Biochemist: The target is the molybdopterin synthase sulfur carrier subunit from Chloroflexota.

Target sequence: MLVKVKLFATLRKYLPGATLGTAVDFEVQEGSSLLDLFALLNIPAEEVKLTYVNGIYCDPETILNNADEVGIFPPVGGG

Starting nanobody, numbered sequentially along the chain: QVQLQESGGGVVGPGGSLRLACAFSGRTSSIKAIAWFRQTPGEERDFVAAIYLNNGARSYGDFVEGRFTITRDNAKNTVNLQMNFLKPEDTADYYCAAFIIDSLGNGYYYWGQGTQVTVSS

Modelled complex:
Amino acid sequence: MLVKVKLFATLRKYLPGATLGTAVDFEVQEGSSLLDLFALLNIPAEEVKLTYVNGIYCDPETILNNADEVGIFPPVGGG
Amino acid sequence: QVQLQESGGGVVGPGGSLRLACAFSGRTSSIKAIAWFRQTPGEERDFVAAIYLNNGARSYGDFVEGRFTITRDNAKNTVNLQMNFLKPEDTADYYCAAFIIDSLGNGYYYWGQGTQVTVSS
């Protein structure tokens, strides 16, 4: 199945084609979680602060569905 | 350094197929992914597809809509882009790129020279 992935700020380095404001279709197995997606993208989980699925904040254990729109954000602020 | 050589471009009618190949060599241990981009005159490069070399994960630009498939042939250090159901709007220069993350965690690309794909209307 394919999910639409948009990476923000410093996380864009983990996805070829993750330019400003663009999303890419990323292939995952059915039943994959957000944590599985981070692993496939080679993103350490500690570099993820916030994840949205279809505009709604979701915990990393959230199971993805086909065509879900996923936004992944790194820590912000005093960092 | 990384060397990239594209091949397989050409002229095809609408609905046709082409298979692009990207041979990569040199310091290949640093390559995280091989990607394809395309560019029409006066526009920025569009992401087409990528394959991660460590786990085989694949990604596609949204315009691909299931028409293209990226695959890897490890025996030849080659990544292929199978393009089916080609449309005139797919006409572009297609570039292979090696996506590299250096020891400091910075990402950047090495680019090939490009191969022209023309879909006649």

Every structure and outcome here is computed, not measured. What does N55S do to the nanobody?

Structural biologist: Predicted binding is much weaker. N55, in CDR2, hydrogen-bonds to the backbone of L40 in a target helix. Serine only grazes that residue, probably because it is too short to make the bond. A new contact between binder F99 and target Y14 does not compensate, so the starting design remains the current lead.

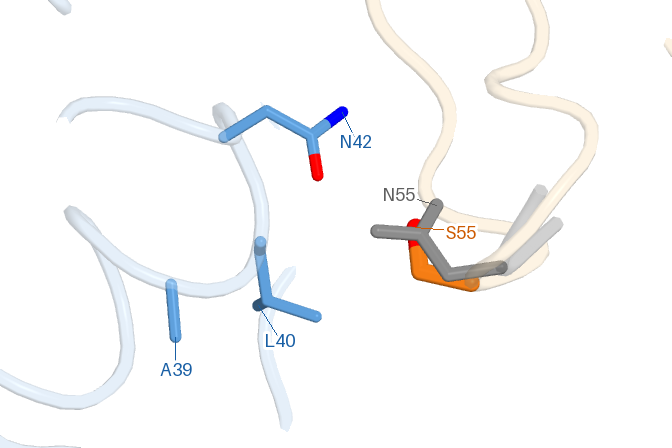
N55S beside target A39, L40 and N42, with the old side chain gray, the new one orange and target residues blue. Dashes in these pictures mark polar contacts in a single prediction; the text follows the consensus of the predictions, so the two can differ.

Biochemist: What about S59P/G105D?

Structural biologist: The calculation disfavors this mutant. In CDR2, proline keeps serine's contact with target F26 and adds L15, but binder R58 loses its backbone hydrogen bond to target E27, and binder Y52 leaves F26. In CDR3, D105 replaces a backbone hydrogen bond to target K13 with packing and a salt bridge, while approaching the like charge of target E47. Proline may distort the neighboring backbone, but this pair alone cannot assign blame.

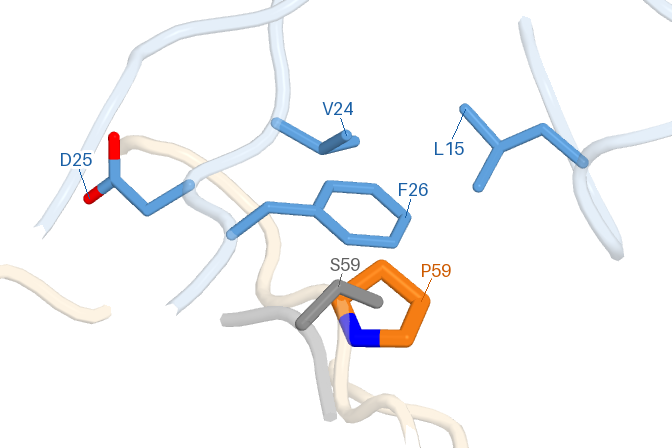
S59P with target L15, V24, D25 and F26.

Biochemist: How does Y52R fare?

Structural biologist: Its predicted effect is negative. This CDR2 tyrosine hydrogen-bonds to the target's Y14 backbone and lies against P16 and F26. Arginine keeps that bond and reaches target L41 and N42, but gives up the ring's packing, while framework F37 loses target G17. A charged group seems less suited to this largely nonpolar patch.

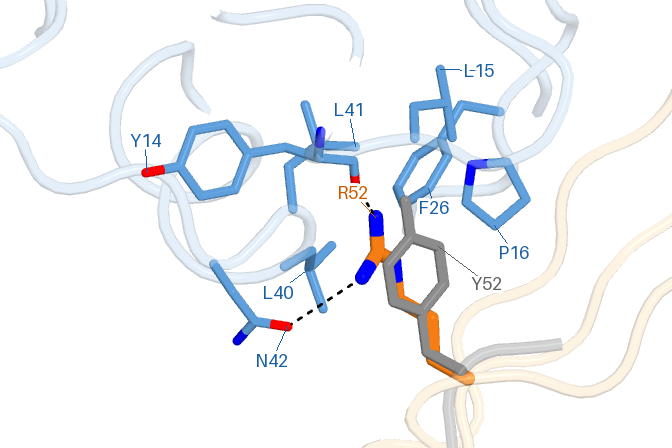
Y52R among target Y14, P16, F26, L41 and N42.

Biochemist: And S29D, in CDR1?

Structural biologist: Predicted binding is essentially unchanged, and the mutation is not kept. Neither serine nor aspartate makes a lasting contact with the target, so the charge presumably has no partner there. Binder F37 again loses target G17, at no evident cost.

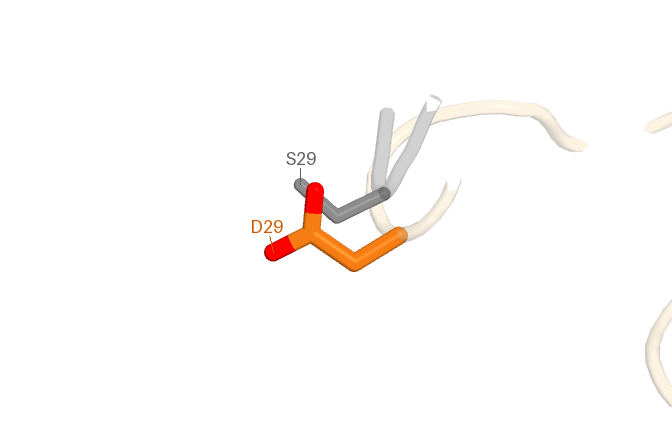
S29D, with no target residue near enough to be drawn.

Biochemist: What does G105D do alone?

Structural biologist: It is favored by the calculation and becomes the current lead. Glycine offers target K13 only a backbone hydrogen bond, whereas aspartate rests against that helical lysine and pairs with its positive charge. This apparently outweighs the lost contact between binder Y109 and target P16. It also points to proline as the liability in the earlier pair.

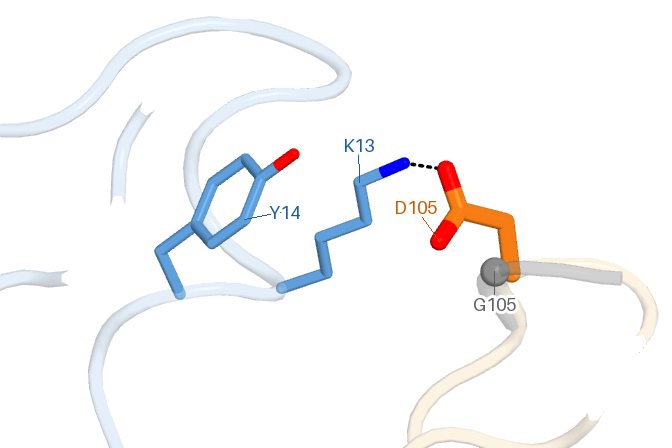
G105D beside target K13 and Y14.

Biochemist: Suppose S59Y/F99L is added.

Structural biologist: Predicted binding is stronger, and both mutations carry forward. Where serine touches only target F26, Y59 spreads across L15, V24 and F26 and hydrogen-bonds to the P16 backbone. In CDR3, L99 keeps phenylalanine's contact with target P16 but not K13. Framework F47 shifts from target P16 and V24 to A18, and binder A50 leaves P16. Tyrosine plausibly suits a hydrophobic patch edged by exposed backbone, though the two mutations are not separated here.

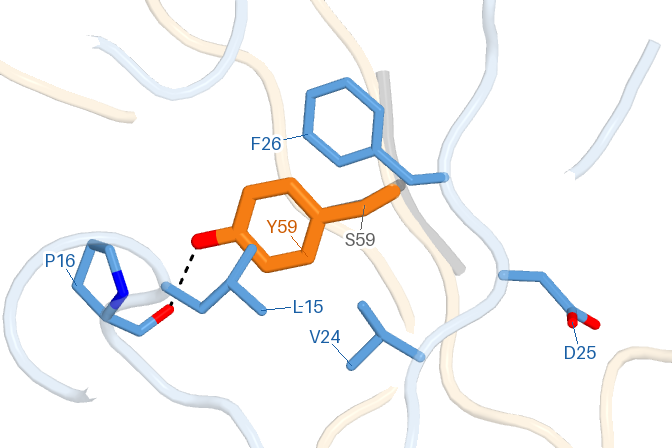
S59Y with target L15, P16, V24 and F26.

Biochemist: What happens with Y109V?

Structural biologist: The predicted effect is positive, making this mutant the current lead. The CDR3 tyrosine hydrogen-bonds to the backbone of target G17, while valine has no persistent target contact. Binder Y52 also moves from target P16 to L41. These contacts do not readily explain the gain.

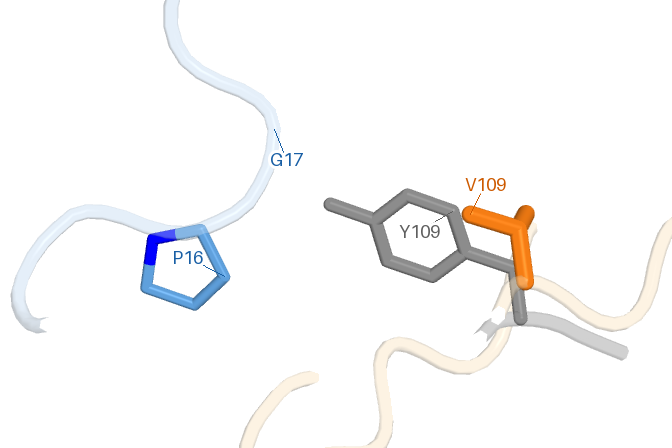
Y109V near target P16 and G17.

Biochemist: How about Y52R/R58K?

Structural biologist: That pair is strongly disfavored. In the current lead, Y52 bonds to the target's Y14 backbone and touches F26 and L41, while R58, also in CDR2, holds target E27 through backbone pairing and a salt bridge. The mutant cannot be placed reliably, so its contacts are unknown. Lysine preserves the charge, but Y52R is already unfavorable alone, so lysine's own effect is unclear.

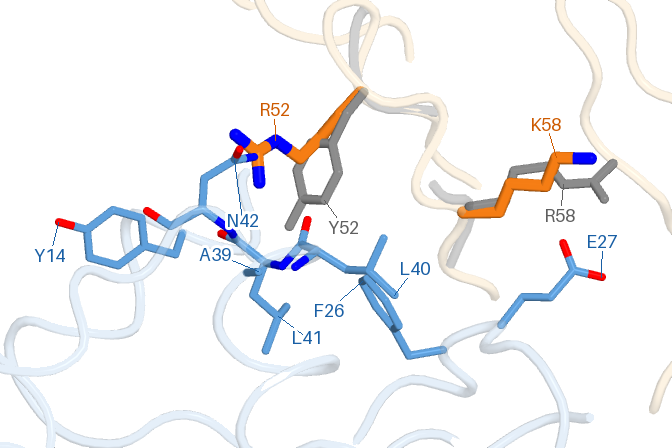
Y52R/R58K laid onto the earlier design's pose, with target Y14, F26, E27 and L41.

Biochemist: And Y59S/L99D?

Structural biologist: Predicted binding falls sharply. Serine retains only target F26 from the tyrosine's broad footprint, and D99 merely brushes target K13 and P16, where leucine sits against the proline. Binder A50 and Y52 regain P16, framework F47 trades target A18 for V24, and F37 loses target G17. Poorer nonpolar packing at either mutated position could be responsible.

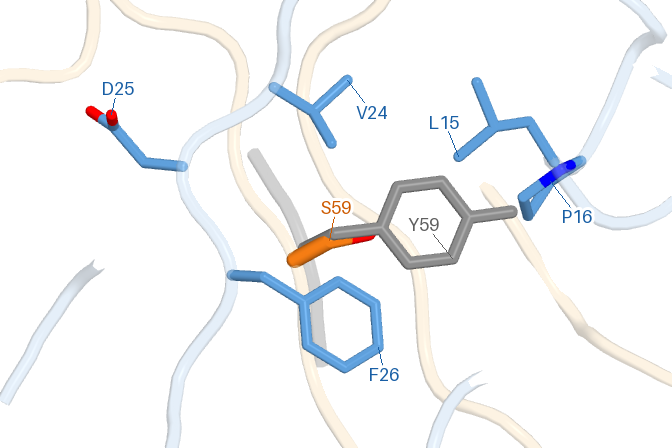
Y59S with target L15, P16, V24 and F26.

Biochemist: What does the calculation make of R58Y?

Structural biologist: It disfavors it heavily. Arginine pairs with E27 on a target strand through both backbone and side chain, whereas the tyrosine mutant has no dependable modelled arrangement. Tyrosine could in principle keep the backbone bond, so the missing positive charge is a likely cause.

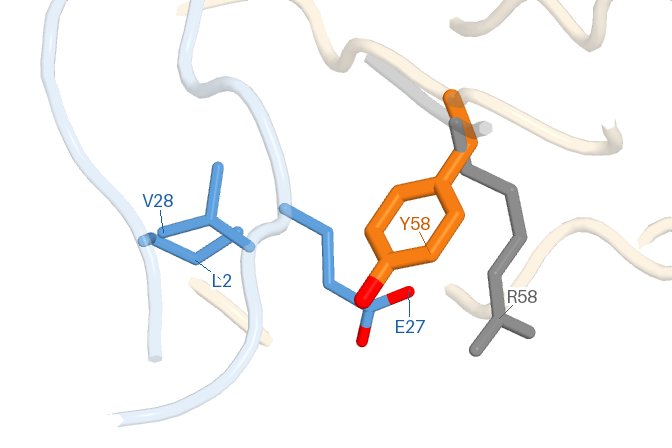
R58Y laid onto the earlier design's pose, near target L2, E27 and V28.

Biochemist: And a smaller polar residue there, R58N?

Structural biologist: The predicted effect is again strongly negative, with no trustworthy placement on the target. Asparagine can form hydrogen bonds, but it is short and neutral and cannot replace the salt bridge to target E27. Together with tyrosine, it suggests that arginine's charge, and perhaps its reach, matters here.

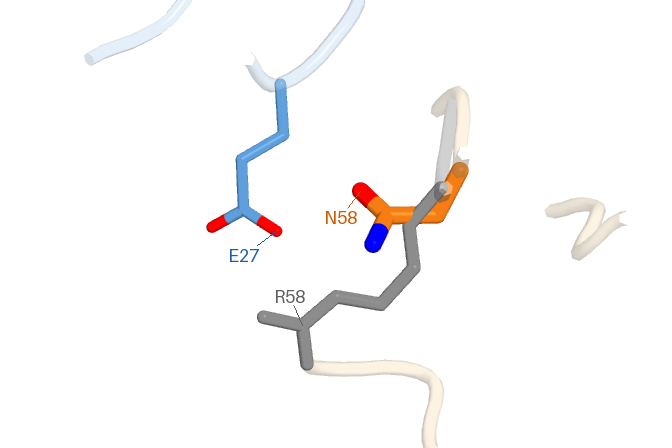
R58N laid onto the earlier design's pose, beside target E27.

Biochemist: What comes of N55L?

Structural biologist: Much weaker predicted binding. Leucine is close to asparagine in size, but its side chain cannot hydrogen-bond to the backbone of target L40, and the modelled complex becomes uncertain. Since serine also does poorly, this position seems to need both a polar group and sufficient length.

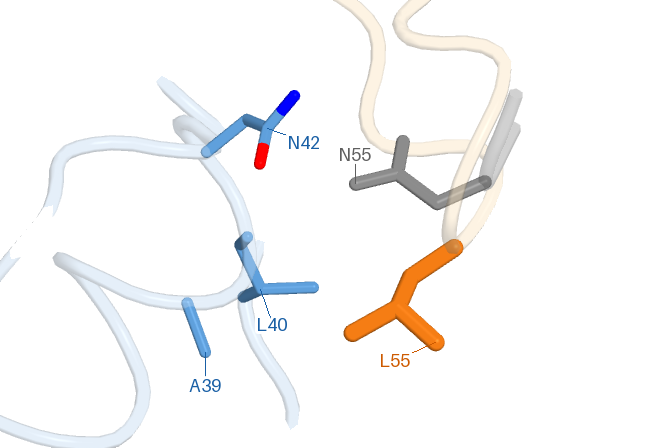
N55L near target A39, L40 and N42.

Biochemist: What about its neighbor, with N54I?

Structural biologist: The calculation disfavors it, though less severely. Binder N54 hydrogen-bonds to N42 in a target loop, and isoleucine makes only glancing contact there. Binder Y52 regains target P16, but that apparently does not offset losing a polar partner for the target's amide.

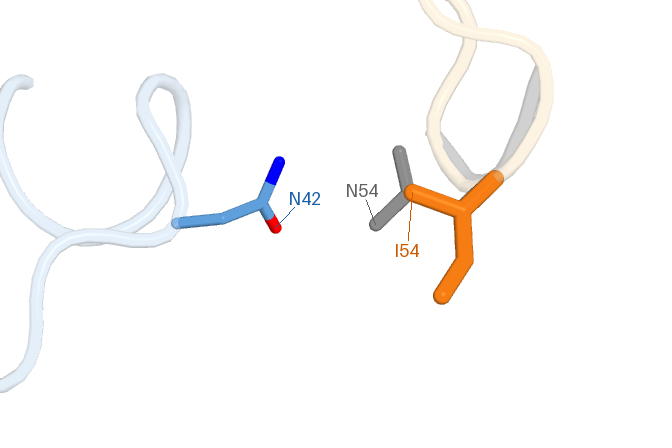
N54I beside target N42.

Biochemist: How does Y59N compare with the current lead?

Structural biologist: Its predicted binding is far weaker, and no convincing complex emerges. Tyrosine covers target L15, V24 and F26 while reaching the P16 backbone. Asparagine retains hydrogen-bonding ability, but probably lacks the length and nonpolar surface to do either job.

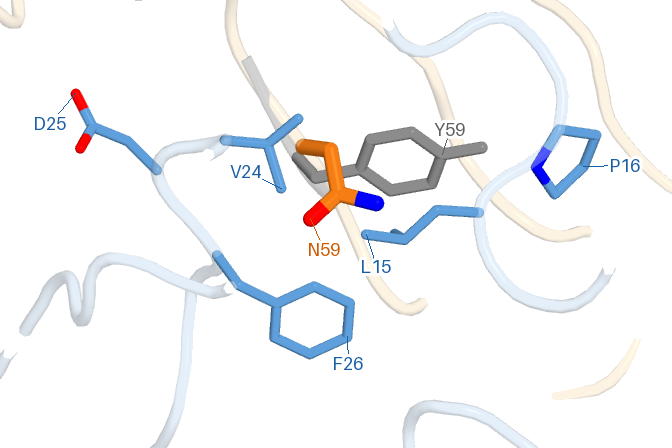
Y59N laid onto the earlier design's pose, with target L15, P16, V24 and F26.

Biochemist: And Y52F/Y59S?

Structural biologist: The predicted effect is large and negative. F52 nestles among target L15, P16, F26, L40 and L41, but without the hydroxyl it loses the bond to the Y14 backbone. S59 again touches only F26. Binder A33, A35 and F47 gain target P16, while F47 leaves A18 and binder D105 loses its salt bridge to K13. The extra packing does not rescue this mutant, though the cost of Y52F itself is not isolated.

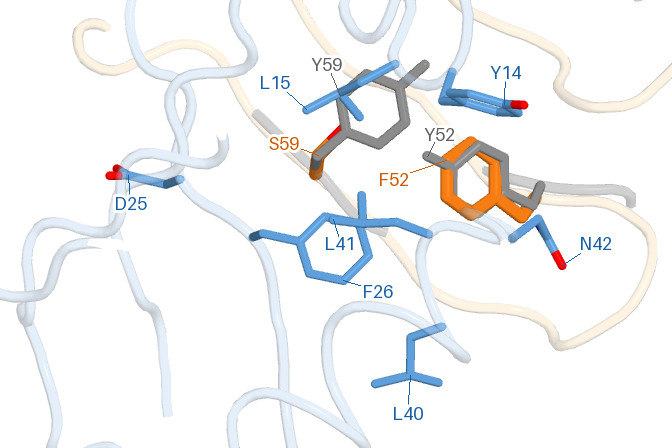
Y52F/Y59S among target Y14, L15, F26, L40 and L41.

Biochemist: What is the result for N54M/A57L?

Structural biologist: It is strongly disfavored, and the mutant's position on the target is unresolved. Methionine removes the amide that bonds to target N42. A57, also in CDR2, fits against target F26 and L40, where leucine may be too bulky. Either mutation could contribute, so crowding is only an inference.

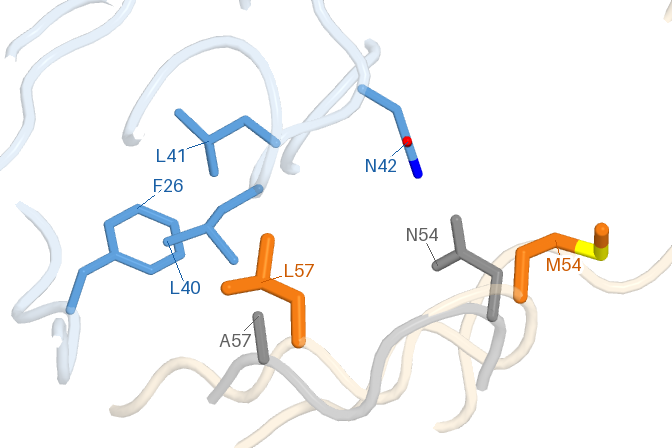
N54M/A57L with target F26, L40, L41 and N42.

Biochemist: What about two aromatic residues, R58W/L99Y?

Structural biologist: Predicted binding is much weaker, with no reliable structure from which to read new contacts. Tryptophan removes the charge that pairs with target E27, and tyrosine puts a larger group where leucine meets target P16. The other mutations at position 58 suggest that losing arginine could suffice, so this says little about Y99.

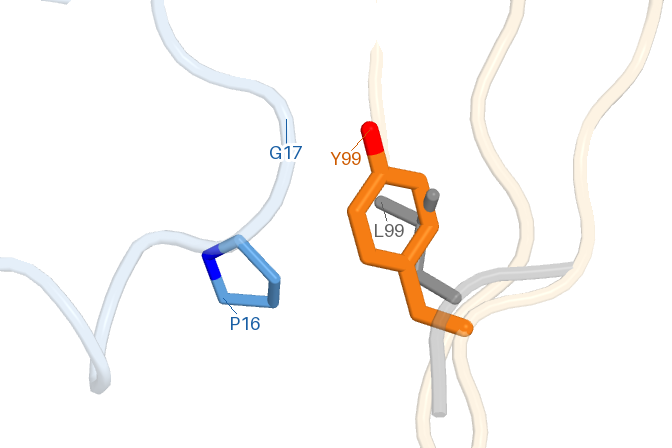
L99Y laid onto the earlier design's pose, near target P16 and G17.

Biochemist: And Y59A?

Structural biologist: The calculation disfavors it by a wide margin. Alanine keeps target F26 but loses L15, V24 and the bond to the P16 backbone. Binder A35, F37 and F47 close in on P16, with F47 leaving target A18, yet they do not make up the difference. As a single mutation, this supports a major role for the tyrosine side chain.

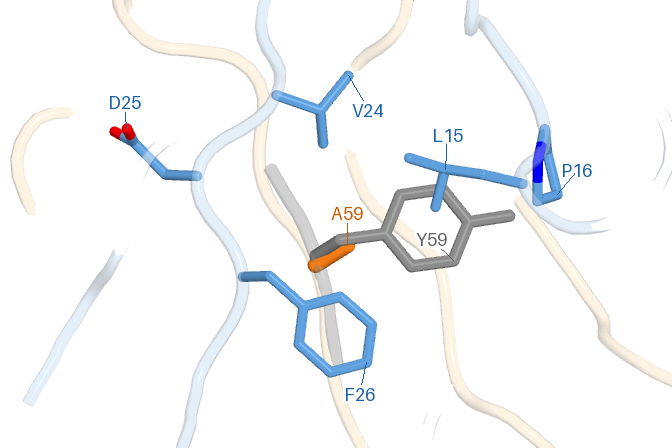
Y59A with target L15, P16, V24 and F26.

Biochemist: Which design comes out best overall?

Structural biologist: The one carrying S59Y/F99L/G105D/Y109V. Its predicted binding is much stronger than the starting nanobody's, and its interface is modelled with confidence.

Final sequence: QVQLQESGGGVVGPGGSLRLACAFSGRTSSIKAIAWFRQTPGEERDFVAAIYLNNGARYYGDFVEGRFTITRDNAKNTVNLQMNFLKPEDTADYYCAALIIDSLDNGYVYWGQGTQVTVSS

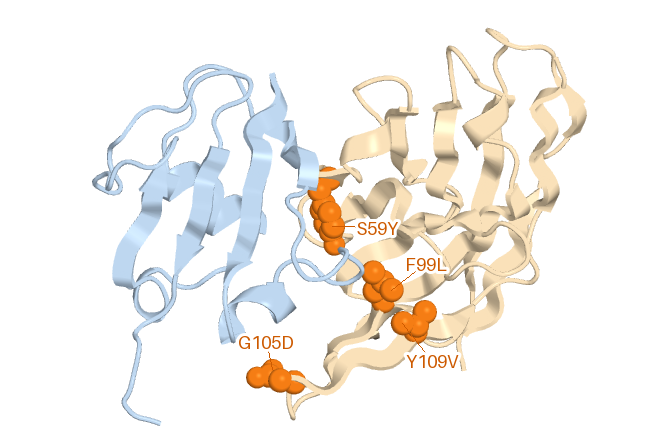
The whole final complex, with the target pale blue, the binder pale orange and side chains that differ from the start as orange spheres.

Biochemist: So what does this target want from a binder?

Structural biologist: The predictions favor an interface carried mainly by CDR2. Binder R58 and framework Y60 pair their backbones with the target strand at E27 and D25, with arginine adding a salt bridge. Tyrosines at 52 and 59 cover the hydrophobic surface around target F26 while hydrogen-bonding to the target's backbone. Asparagines at 54 and 55 supply polar partners for target N42 and the L40 backbone, and the small A57 fits against F26 and L40.

Outside CDR2, the calculation favors aspartate at 105, opposite target K13. Nonpolar residues cover the target loop from P16 to A18, namely L99 and framework F37 and F47. Valine is preferred to tyrosine at 109, for reasons the contacts leave open.

The predictions argue against removing the charge at 58, shrinking the tyrosine at 59, replacing the amides at 54 and 55, or putting arginine at 52. Proline at 59, a bulkier residue at 57 and aspartate at 99 also look risky, though each appears only alongside another mutation.